The target is the YjbR protein from Micrococcales, with this sequence: MTRNDRYEALRTALEQDPDLDVTAREGALFVRLTRFAFLEGDALAVRLPEGRADDLIERGIAELLRQDPELKARWVTIADTEDWSELAAEAHELASGHAPGNRS

The starting binder is a nanobody of 118 residues: QVQLVQSGGGLVQAGGSLRLSCAASVRNFFAMKMGWYRQAPGKQRELVADIKGDGVTNYADSGKGRFTISRDNAKNTVYLQMNRLKPEDTAVYYCHARRLISDDGEAWGQGTQVTVSS

Predicted structure:
């Protein structure tokens, strides 16, 4: 199973759950208008809270993907596909809290 | 704090079928690896099947080809379809949930008896 196949499985699973409000467009995953994940080369890029991202980098699970230094969140890449579902869910959670019109 | 509530199970004749269900009370169900284990009297609890949030499955040899794990992320529910049941499948079946990266969130369902008569 290729890395692209694993990404497509992730995309499909997220899009099929209507409660998550996920759409795929322009090579990335969105909740409403907020981008939270995309495939960067062979790794999954996800946007996570700064503290979580820094912890994952320290543990060797993630690598920093360069982002605007004014952000309180960081884009990181995740090479091990076994980690993608859990971290994509965390990224979705962050993005859901920042989306316009979010009611809770 | 993950809570798992199981349903399904019961008595069935050999060759029959059952479907087990497990509903999870958790905010990020997609993040959870869900699974089914079973335990016969006097034996260790053993994996039957598990499934990740993206749908990737893993099956133990004992039920391979007869059992199918699936999940409905919209309903926070995991299923085990058991076909062509044998008396050897008689056990208490447990739903299991865990995260892979975080050390918290592991939970077990209450168990359901499956009894297969010859």
């Amino acid at each position: 199973m290729t890395r692209n196949d694993r990404y497509e499985a992730l995309r499909t699973a997220l899009e099929q759950d209507p409660d998550l409000d996920v759409t795929a467009r322009e090579g990335a995953l969105f909740v409403r208008l907020t981008r939270f994940a995309f495939l960067e080369g062979d790794a999954l890029a996800v946007r996570l809270p700064e503290g979580r991202a820094d912890d994952l980098i320290e543990r060797g699970i993630a690598e920093l993907l360069r982002q605007d230094p004014e952000l309180k969140a960081r884009w990181v890449t995740i090479a091990d596909t076994e980690d993608w579902s859990e971290l994509a869910a965390e990224a979705h959670e962050l993005a859901s809290g920042h989306a316009p019109g979010n009611r809770s | 704090q993950v809570q798992l509530v199981q349903s399904g199970g019961g008595l069935v004749q050999a060759g029959g079928s059952l479907r087990l269900s497990c509903a999870a009370s958790v905010r990020n169900f997609f993040a959870m690896k869900m699974g089914w284990y079973r335990q016969a009297p006097g034996k260790q609890r053993e994996l039957v099947a598990d499934i990740k949030g993206d749908g990737v499955t893993n099956y133990a040899d004992s039920g391979k080809g007869r059992f199918t794990i699936s999940r409905d992320n919209a309903k926070n529910t995991v299923y085990l379809q058991m076909n062509r049941l044998k008396p050897e499948d008689t056990a208490v079946y447990y739903c299991h949930a865990r995260r892979l990266i975080s050390d918290d969130g592991e939970a077990w369902g209450q168990g359901t008896q499956v009894t297969v008569s010859s």

The site is largely helical. Target residues A9, L10, A13, L14 and A89 form a hydrophobic patch, with R6 at its edge and an acidic stretch from E82 to E93 alongside. The nanobody's CDR1 loop covers the patch, CDR2 lies against target R6 and S85, and CDR3 gathers around target E86. Numbering is sequential along each chain and follows no antibody scheme. All structures here are computed, and each verdict reflects a predicted interface score rather than a measured affinity. Mutations are always in the binder, and each mutant is compared with the working design, the best one so far.

The first mutant, R99N, replaces a CDR3 arginine that lies against target E86 and forms a salt bridge with it. The mutant is far inferior by the score. No reliable binding pose emerges. Asparagine is short and neutral, so it probably lacks both the reach and the charge that suit this acidic surface.

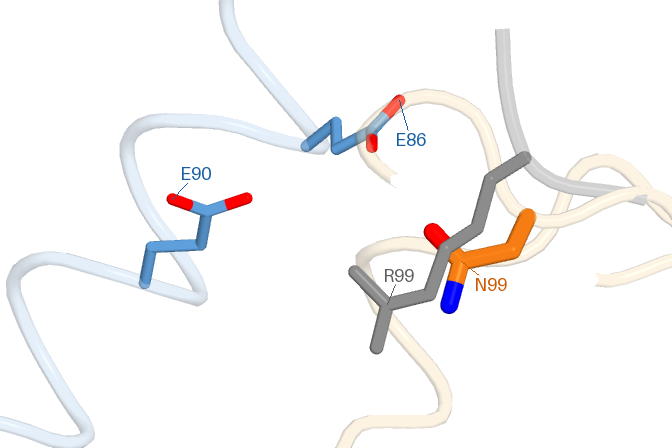
R99N is overlaid on the earlier pose, with the old side chain gray, the new one orange, and target E86 and E90 blue. Each close-up shows one of several predicted models, with close polar atoms joined by dashes; the text goes by what most predictions agree on, which may be fewer bonds.

F30I changes a CDR1 phenylalanine that touches target L10, A13, L14, S85 and A89. By the score it is superior, and it becomes the working design. Isoleucine keeps only target A13 and L14, while binder N28 gains contact with target A89. A smaller hydrophobic side chain may let the loop settle more comfortably, even though it touches less.

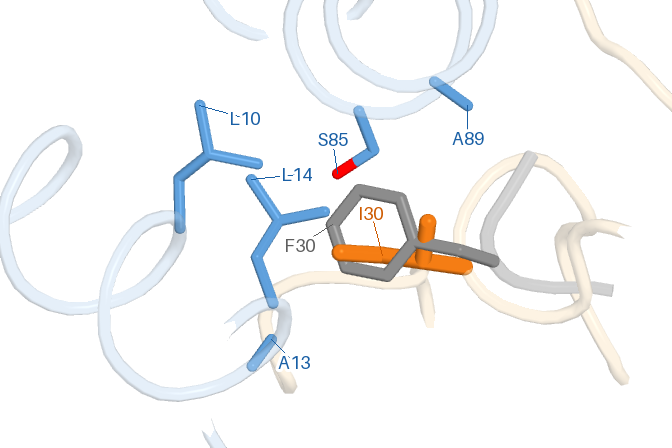
F30I is shown with target L10, A13, L14, S85 and A89.

R27N+I30V+R99H+I101Y alters two loops. In CDR1, R27 grazes target H98 and I30 rests on the patch. In CDR3, R99 pairs with target E86 and E90, and I101 lies against target D83, E86 and L87. This mutant is far inferior by the score and cannot be placed with confidence. Losing arginine 99 is a plausible cause, as is crowding by tyrosine, but the effects cannot be separated.

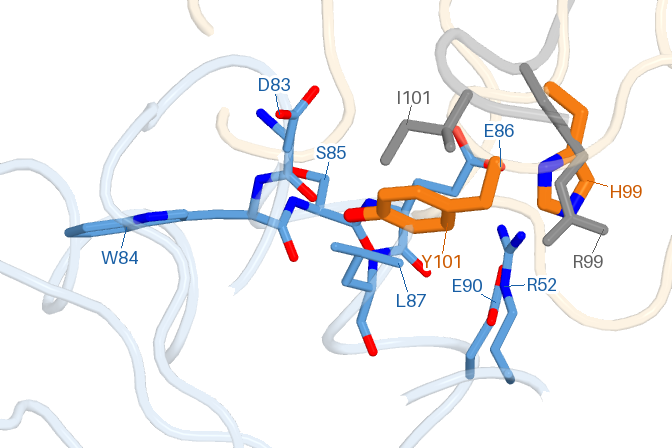
I101Y and R99H are overlaid on the earlier pose near target D83, E86, L87 and E90.

D54F removes a CDR2 aspartate that forms a salt bridge with target R6, touches A9 and L10, and makes a backbone hydrogen bond to S85. The result is inferior by the score. Phenylalanine touches target A9, L10 and S85 but makes neither polar interaction, and binder K52 and V56 lose packing. New contacts in CDR1 apparently do not compensate.

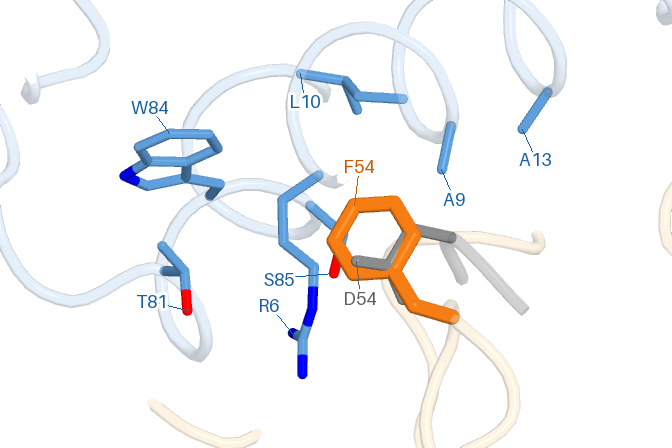
D54F is shown with target R6, A9, L10 and S85.

D54E lengthens the same aspartate, the partner of target R6 and S85, by one methylene group. It too is inferior by the score. The salt bridge and packing survive, but the backbone bond to target S85 does not. Both substitutions lose that bond, which suggests that the seating of CDR2 matters beyond its charge.

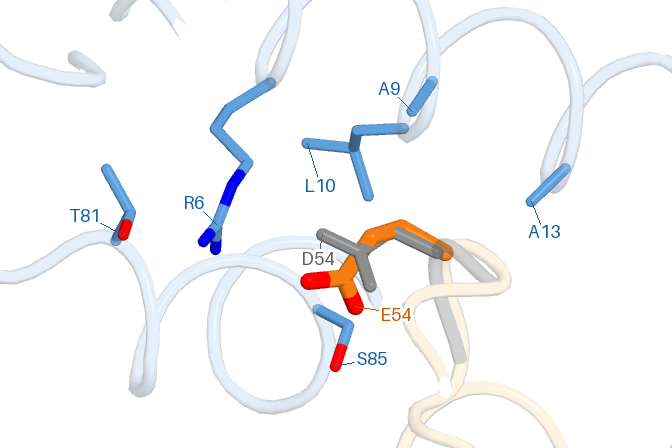
D54E is shown with target R6, A9, L10 and S85.

L100S+I101V changes two CDR3 residues whose backbones bond to target E86, with I101 also resting against D83, E86 and L87. The pair is superior by the score and is carried forward. Serine adds hydrogen bonds to target D83, E86 and the backbone of E82. Valine preserves the packing and adds a backbone bond to target R59. The richer polar network may explain the gain, though neither mutation can be credited alone.

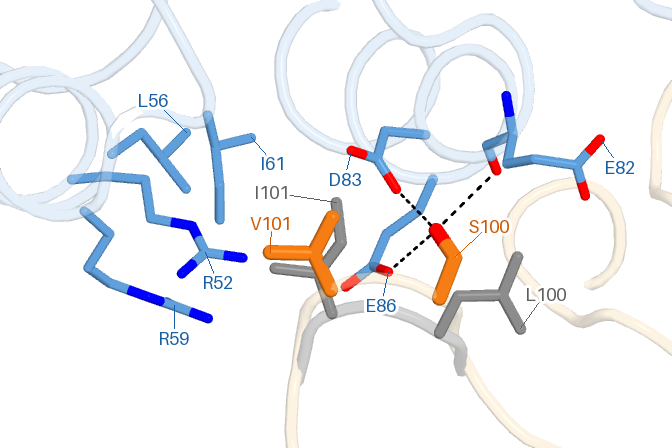
L100S and I101V appear with target R59, E82, D83 and E86.

In A31K+D54E+R99K+S100Q, the original A31 and R99 touch target E86, D54 engages target R6 and S85, and S100 holds its new hydrogen bonds. The combination is inferior by the score. Binder K31 gains a salt bridge to target E93, but glutamine loses the serine's side-chain bonds and E54 again lacks the bond to target S85. D54E, unfavorable by itself, may account for part of the decline.

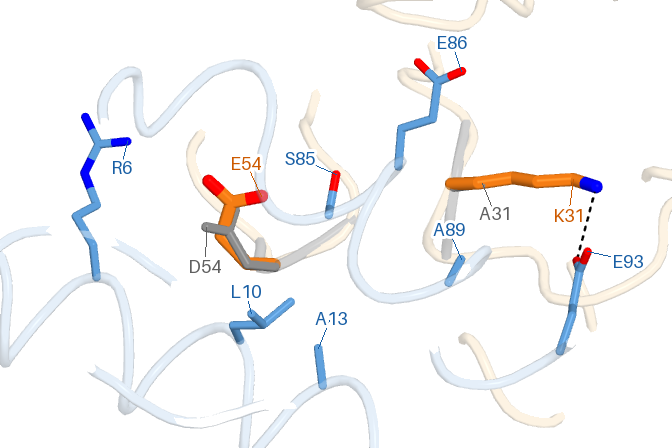
D54E and A31K appear with target R6, S85, E86, A89 and E93.

N28D+V56L+R99Q+S100P spans all three loops. Binder N28 contacts target A89 and E93, V56 touches target M1 and R6, and R99 and S100 both engage target E86. By the score this mutant is far inferior, and its pose is uncertain. Proline has no backbone NH to donate, and the charge changes make the binder more negative against an acidic site. Either could contribute.

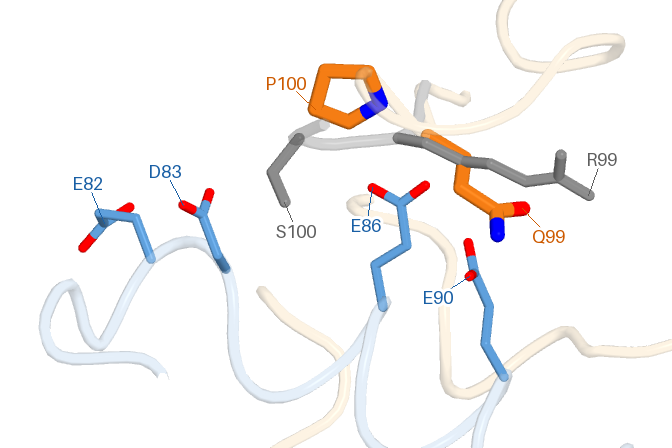
S100P and R99Q are overlaid on the earlier pose near target E82, D83, E86 and E90.

I30Y replaces the isoleucine resting on target A13 and L14. It is far inferior by the score. Tyrosine reaches target L14, L20 and A89 and bonds to the backbone of A89, while binder D54 loses its bond to target S85. As with phenylalanine, a large ring here seems to fit less well, perhaps displacing the neighboring loop.

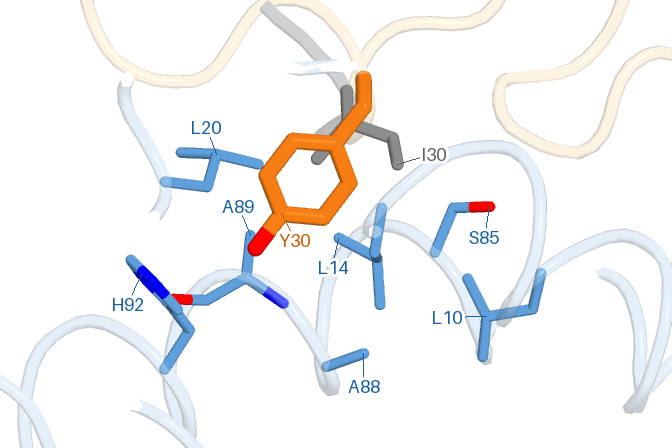
I30Y is shown with target L14, L20, S85 and A89.

A31L+S102E changes an alanine touching target E86 and a serine hydrogen-bonded to target R52 and E86. This pair is far inferior by the score. Leucine adds contact with target A89. Glutamate forms salt bridges with target R52 and R59, but gives up the bonds to E86 and approaches the like-charged D55. Hydrogen bonds also disappear elsewhere in all three loops, probably outweighing the new ion pairs.

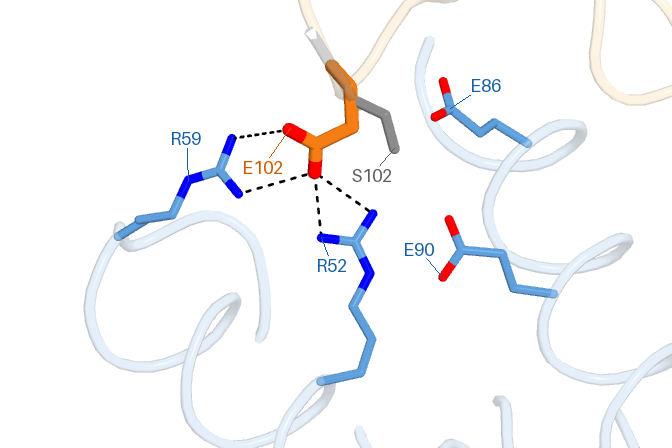
S102E is shown with target R52, R59, E86 and E90.

G53T adds a side chain to a CDR2 glycine that only brushes target A13 and S85. The mutant is far inferior by the score. Threonine hydrogen-bonds to target S85, but neighboring D54 loses its hold on target A9, L10 and S85. Glycine's small size or backbone freedom probably permits the loop's close approach.

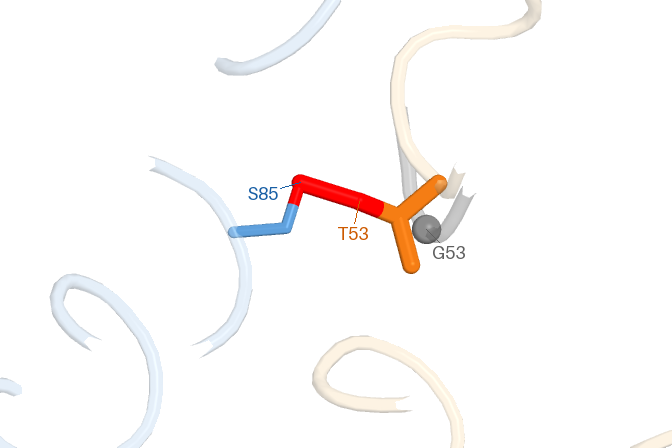
G53T is shown beside target S85.

A31W places tryptophan where alanine meets target E86. By the score it is far inferior, and no dependable complex is predicted. The likely explanation is that this position has too little room for an indole ring.

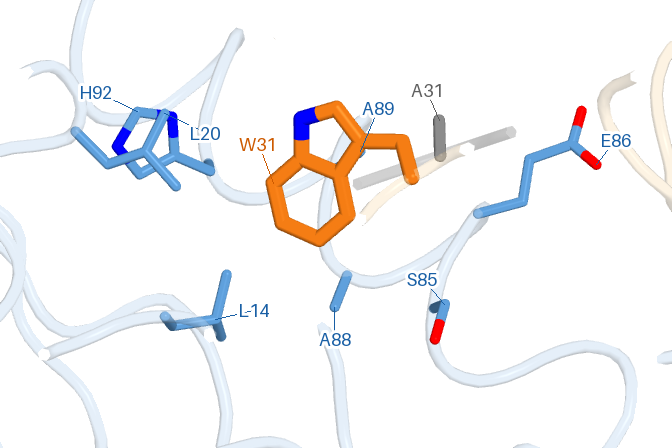
A31W is shown with target S85, E86, A89 and H92.

I30V+S100T trims the isoleucine on target A13 and L14 and adds a methyl group to the serine bonded to target E82, D83 and E86. The mutant is comparable by the score, so the working design stays. Valine keeps the same partners, while threonine loses the side-chain bonds to target D83 and E86. Those bonds may therefore be dispensable.

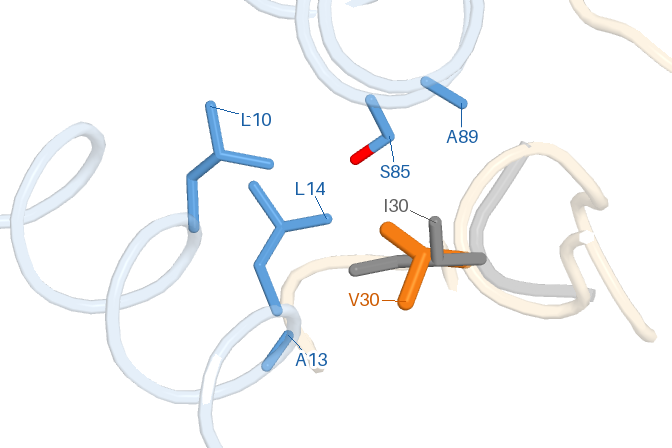
I30V is shown with target L10, A13, L14 and A89.

S100K+S102T replaces two serines, the first bonded to target E82, D83 and E86, the second to target R52 and E86. It is inferior by the score. Lysine trades the serine's side-chain bonds for salt bridges to target D80 and D83, and threonine adds a bond to target E90. These contacts look favorable and do not explain the result.

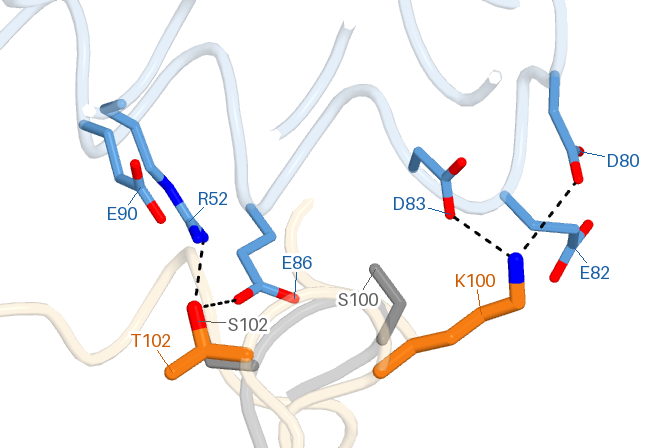
S100K and S102T appear with target R52, D80, D83, E86 and E90.

K52L changes a CDR2 lysine that lies against target E82 and forms a salt bridge with it. The mutant is superior by the score and becomes the working design. Leucine keeps the packing without the charge. Binder R27 gains a salt bridge to target E93, while S100 loses its side-chain bonds to target D83 and E86. Lysine lay close to target R6 in the starting model, so relief of repulsion is one possible reason.

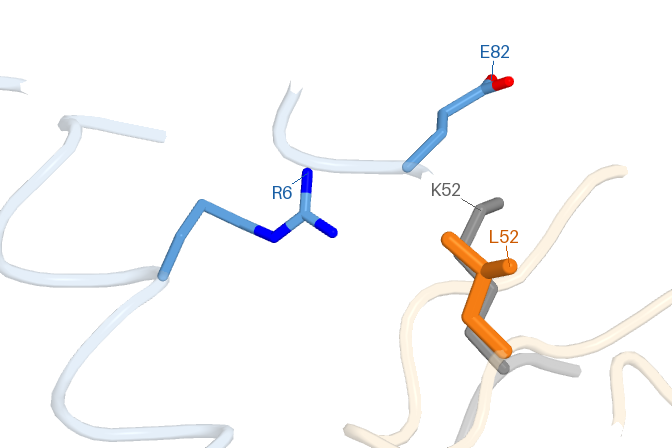
K52L is shown with target R6 and E82.

N28D+L52F+S100A+S102F alters the asparagine bonded to the backbone of target A89, the leucine on target E82, and the serines around target E86. By the score it is inferior. Binder D28 sits near the like-charged target E93, which loses its salt bridge to binder R27. The serines' side-chain bonds vanish, as does the bond from D54 to target S85. Repulsion and lost hydrogen bonds may both contribute.

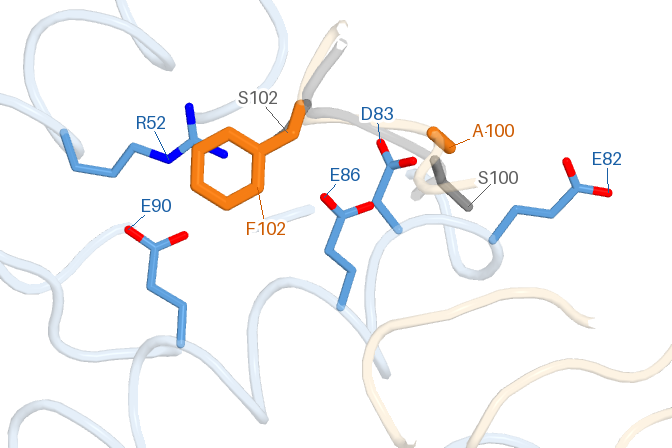
S102F and S100A appear with target R52, E82, D83 and E86.

In M32Y+T57A+S100L+E106D, only S100 has steady target contacts beforehand, bonding to E82 and E86. The mutant is superior by the score, and all four mutations are kept. Leucine, the starting residue at 100, lies against target E82 and retains the backbone bond to E86. The backbone bond to target S85 passes from binder D54 to G53, and R99 gains a salt bridge to target E90 while nearing target R52. The other three new residues still make no steady contact, but they could act indirectly, so the gain cannot be assigned to one mutation.

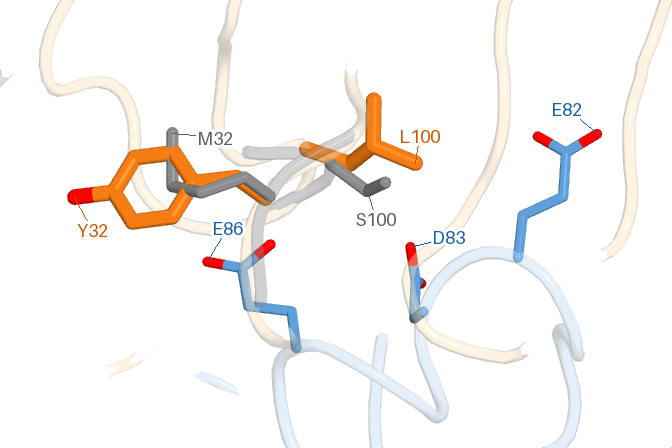
S100L and M32Y appear with target E82, D83 and E86.

D54Y+V56L changes two residues that meet target R6, the aspartate through a salt bridge and the valine through packing. The pair is about equal by the score and is not adopted. Tyrosine lies against target R6, A9 and L10, bonds to the backbone of T81, and makes a backbone bond to S85. Leucine scarcely reaches the target. Unlike F54 and E54, Y54 has the S85 bond, which may explain the tolerance, although the surrounding sequence also differs.

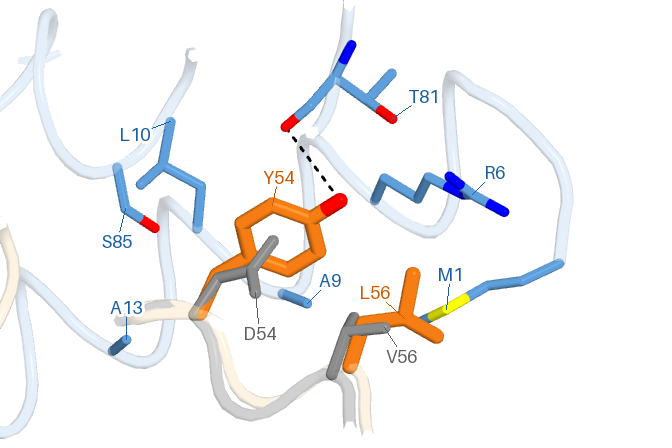
D54Y and V56L appear with target M1, R6, A9, L10, T81 and S85.

L52F puts a ring in place of the leucine on target E82. The score is essentially unchanged, and leucine stays. Phenylalanine touches the same residue, suggesting that this position accepts nonpolar side chains of more than one size.

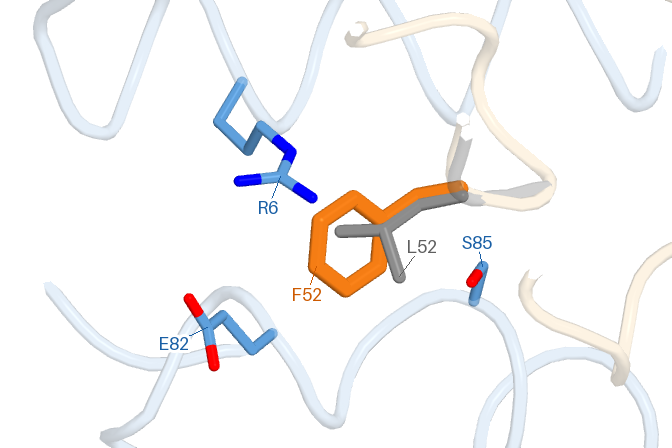
L52F is shown with target R6, E82 and S85.

The best design overall carries F30I+M32Y+K52L+T57A+I101V+E106D, with position 100 back at leucine. It is far superior to the start by the score, and its interface is predicted with confidence. Its sequence is: QVQLVQSGGGLVQAGGSLRLSCAASVRNFIAYKMGWYRQAPGKQRELVADILGDGVANYADSGKGRFTISRDNAKNTVYLQMNRLKPEDTAVYYCHARRLVSDDGDAWGQGTQVTVSS

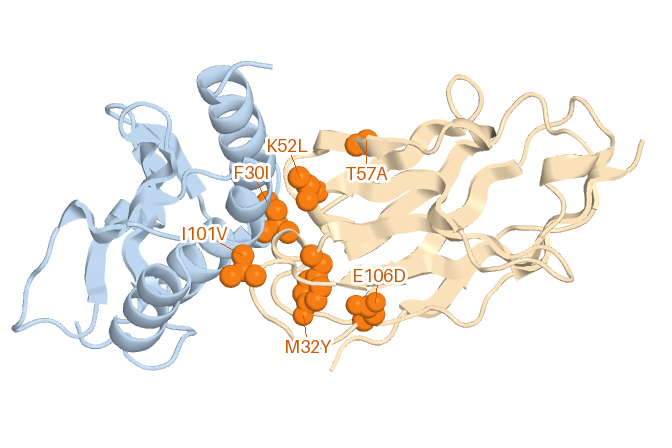
The final complex has the target in pale blue, the binder in pale orange, and side chains that differ from the start as orange spheres.

Against this target, the predictions favor a CDR3 built around target E86, with backbone hydrogen bonds from binder positions 100 to 102. They favor arginine at 99, since every mutant replacing it is inferior, along with a compact branched residue such as valine at 101 and serine at 102 to link target R52 and E86. Position 100 accommodates leucine, serine or threonine.

In CDR1, the predictions favor a modest aliphatic side chain at 30, against target A13 and L14, and alanine at 31, with R27 available to pair with target E93. In CDR2, they favor a nonpolar residue at 52, glycine at 53, and a backbone bond from this loop to target S85. Aspartate suits position 54 beside target R6, though tyrosine is tolerated together with V56L.

The changes to avoid are aromatic rings at 30 and added bulk at 31 or 53. Evidence from combined mutations also argues against proline at 100 and new acidic residues at 28 or 102. Throughout, an extra salt bridge or hydrogen bond is not enough to improve predicted binding when it appears to unseat the loops around it.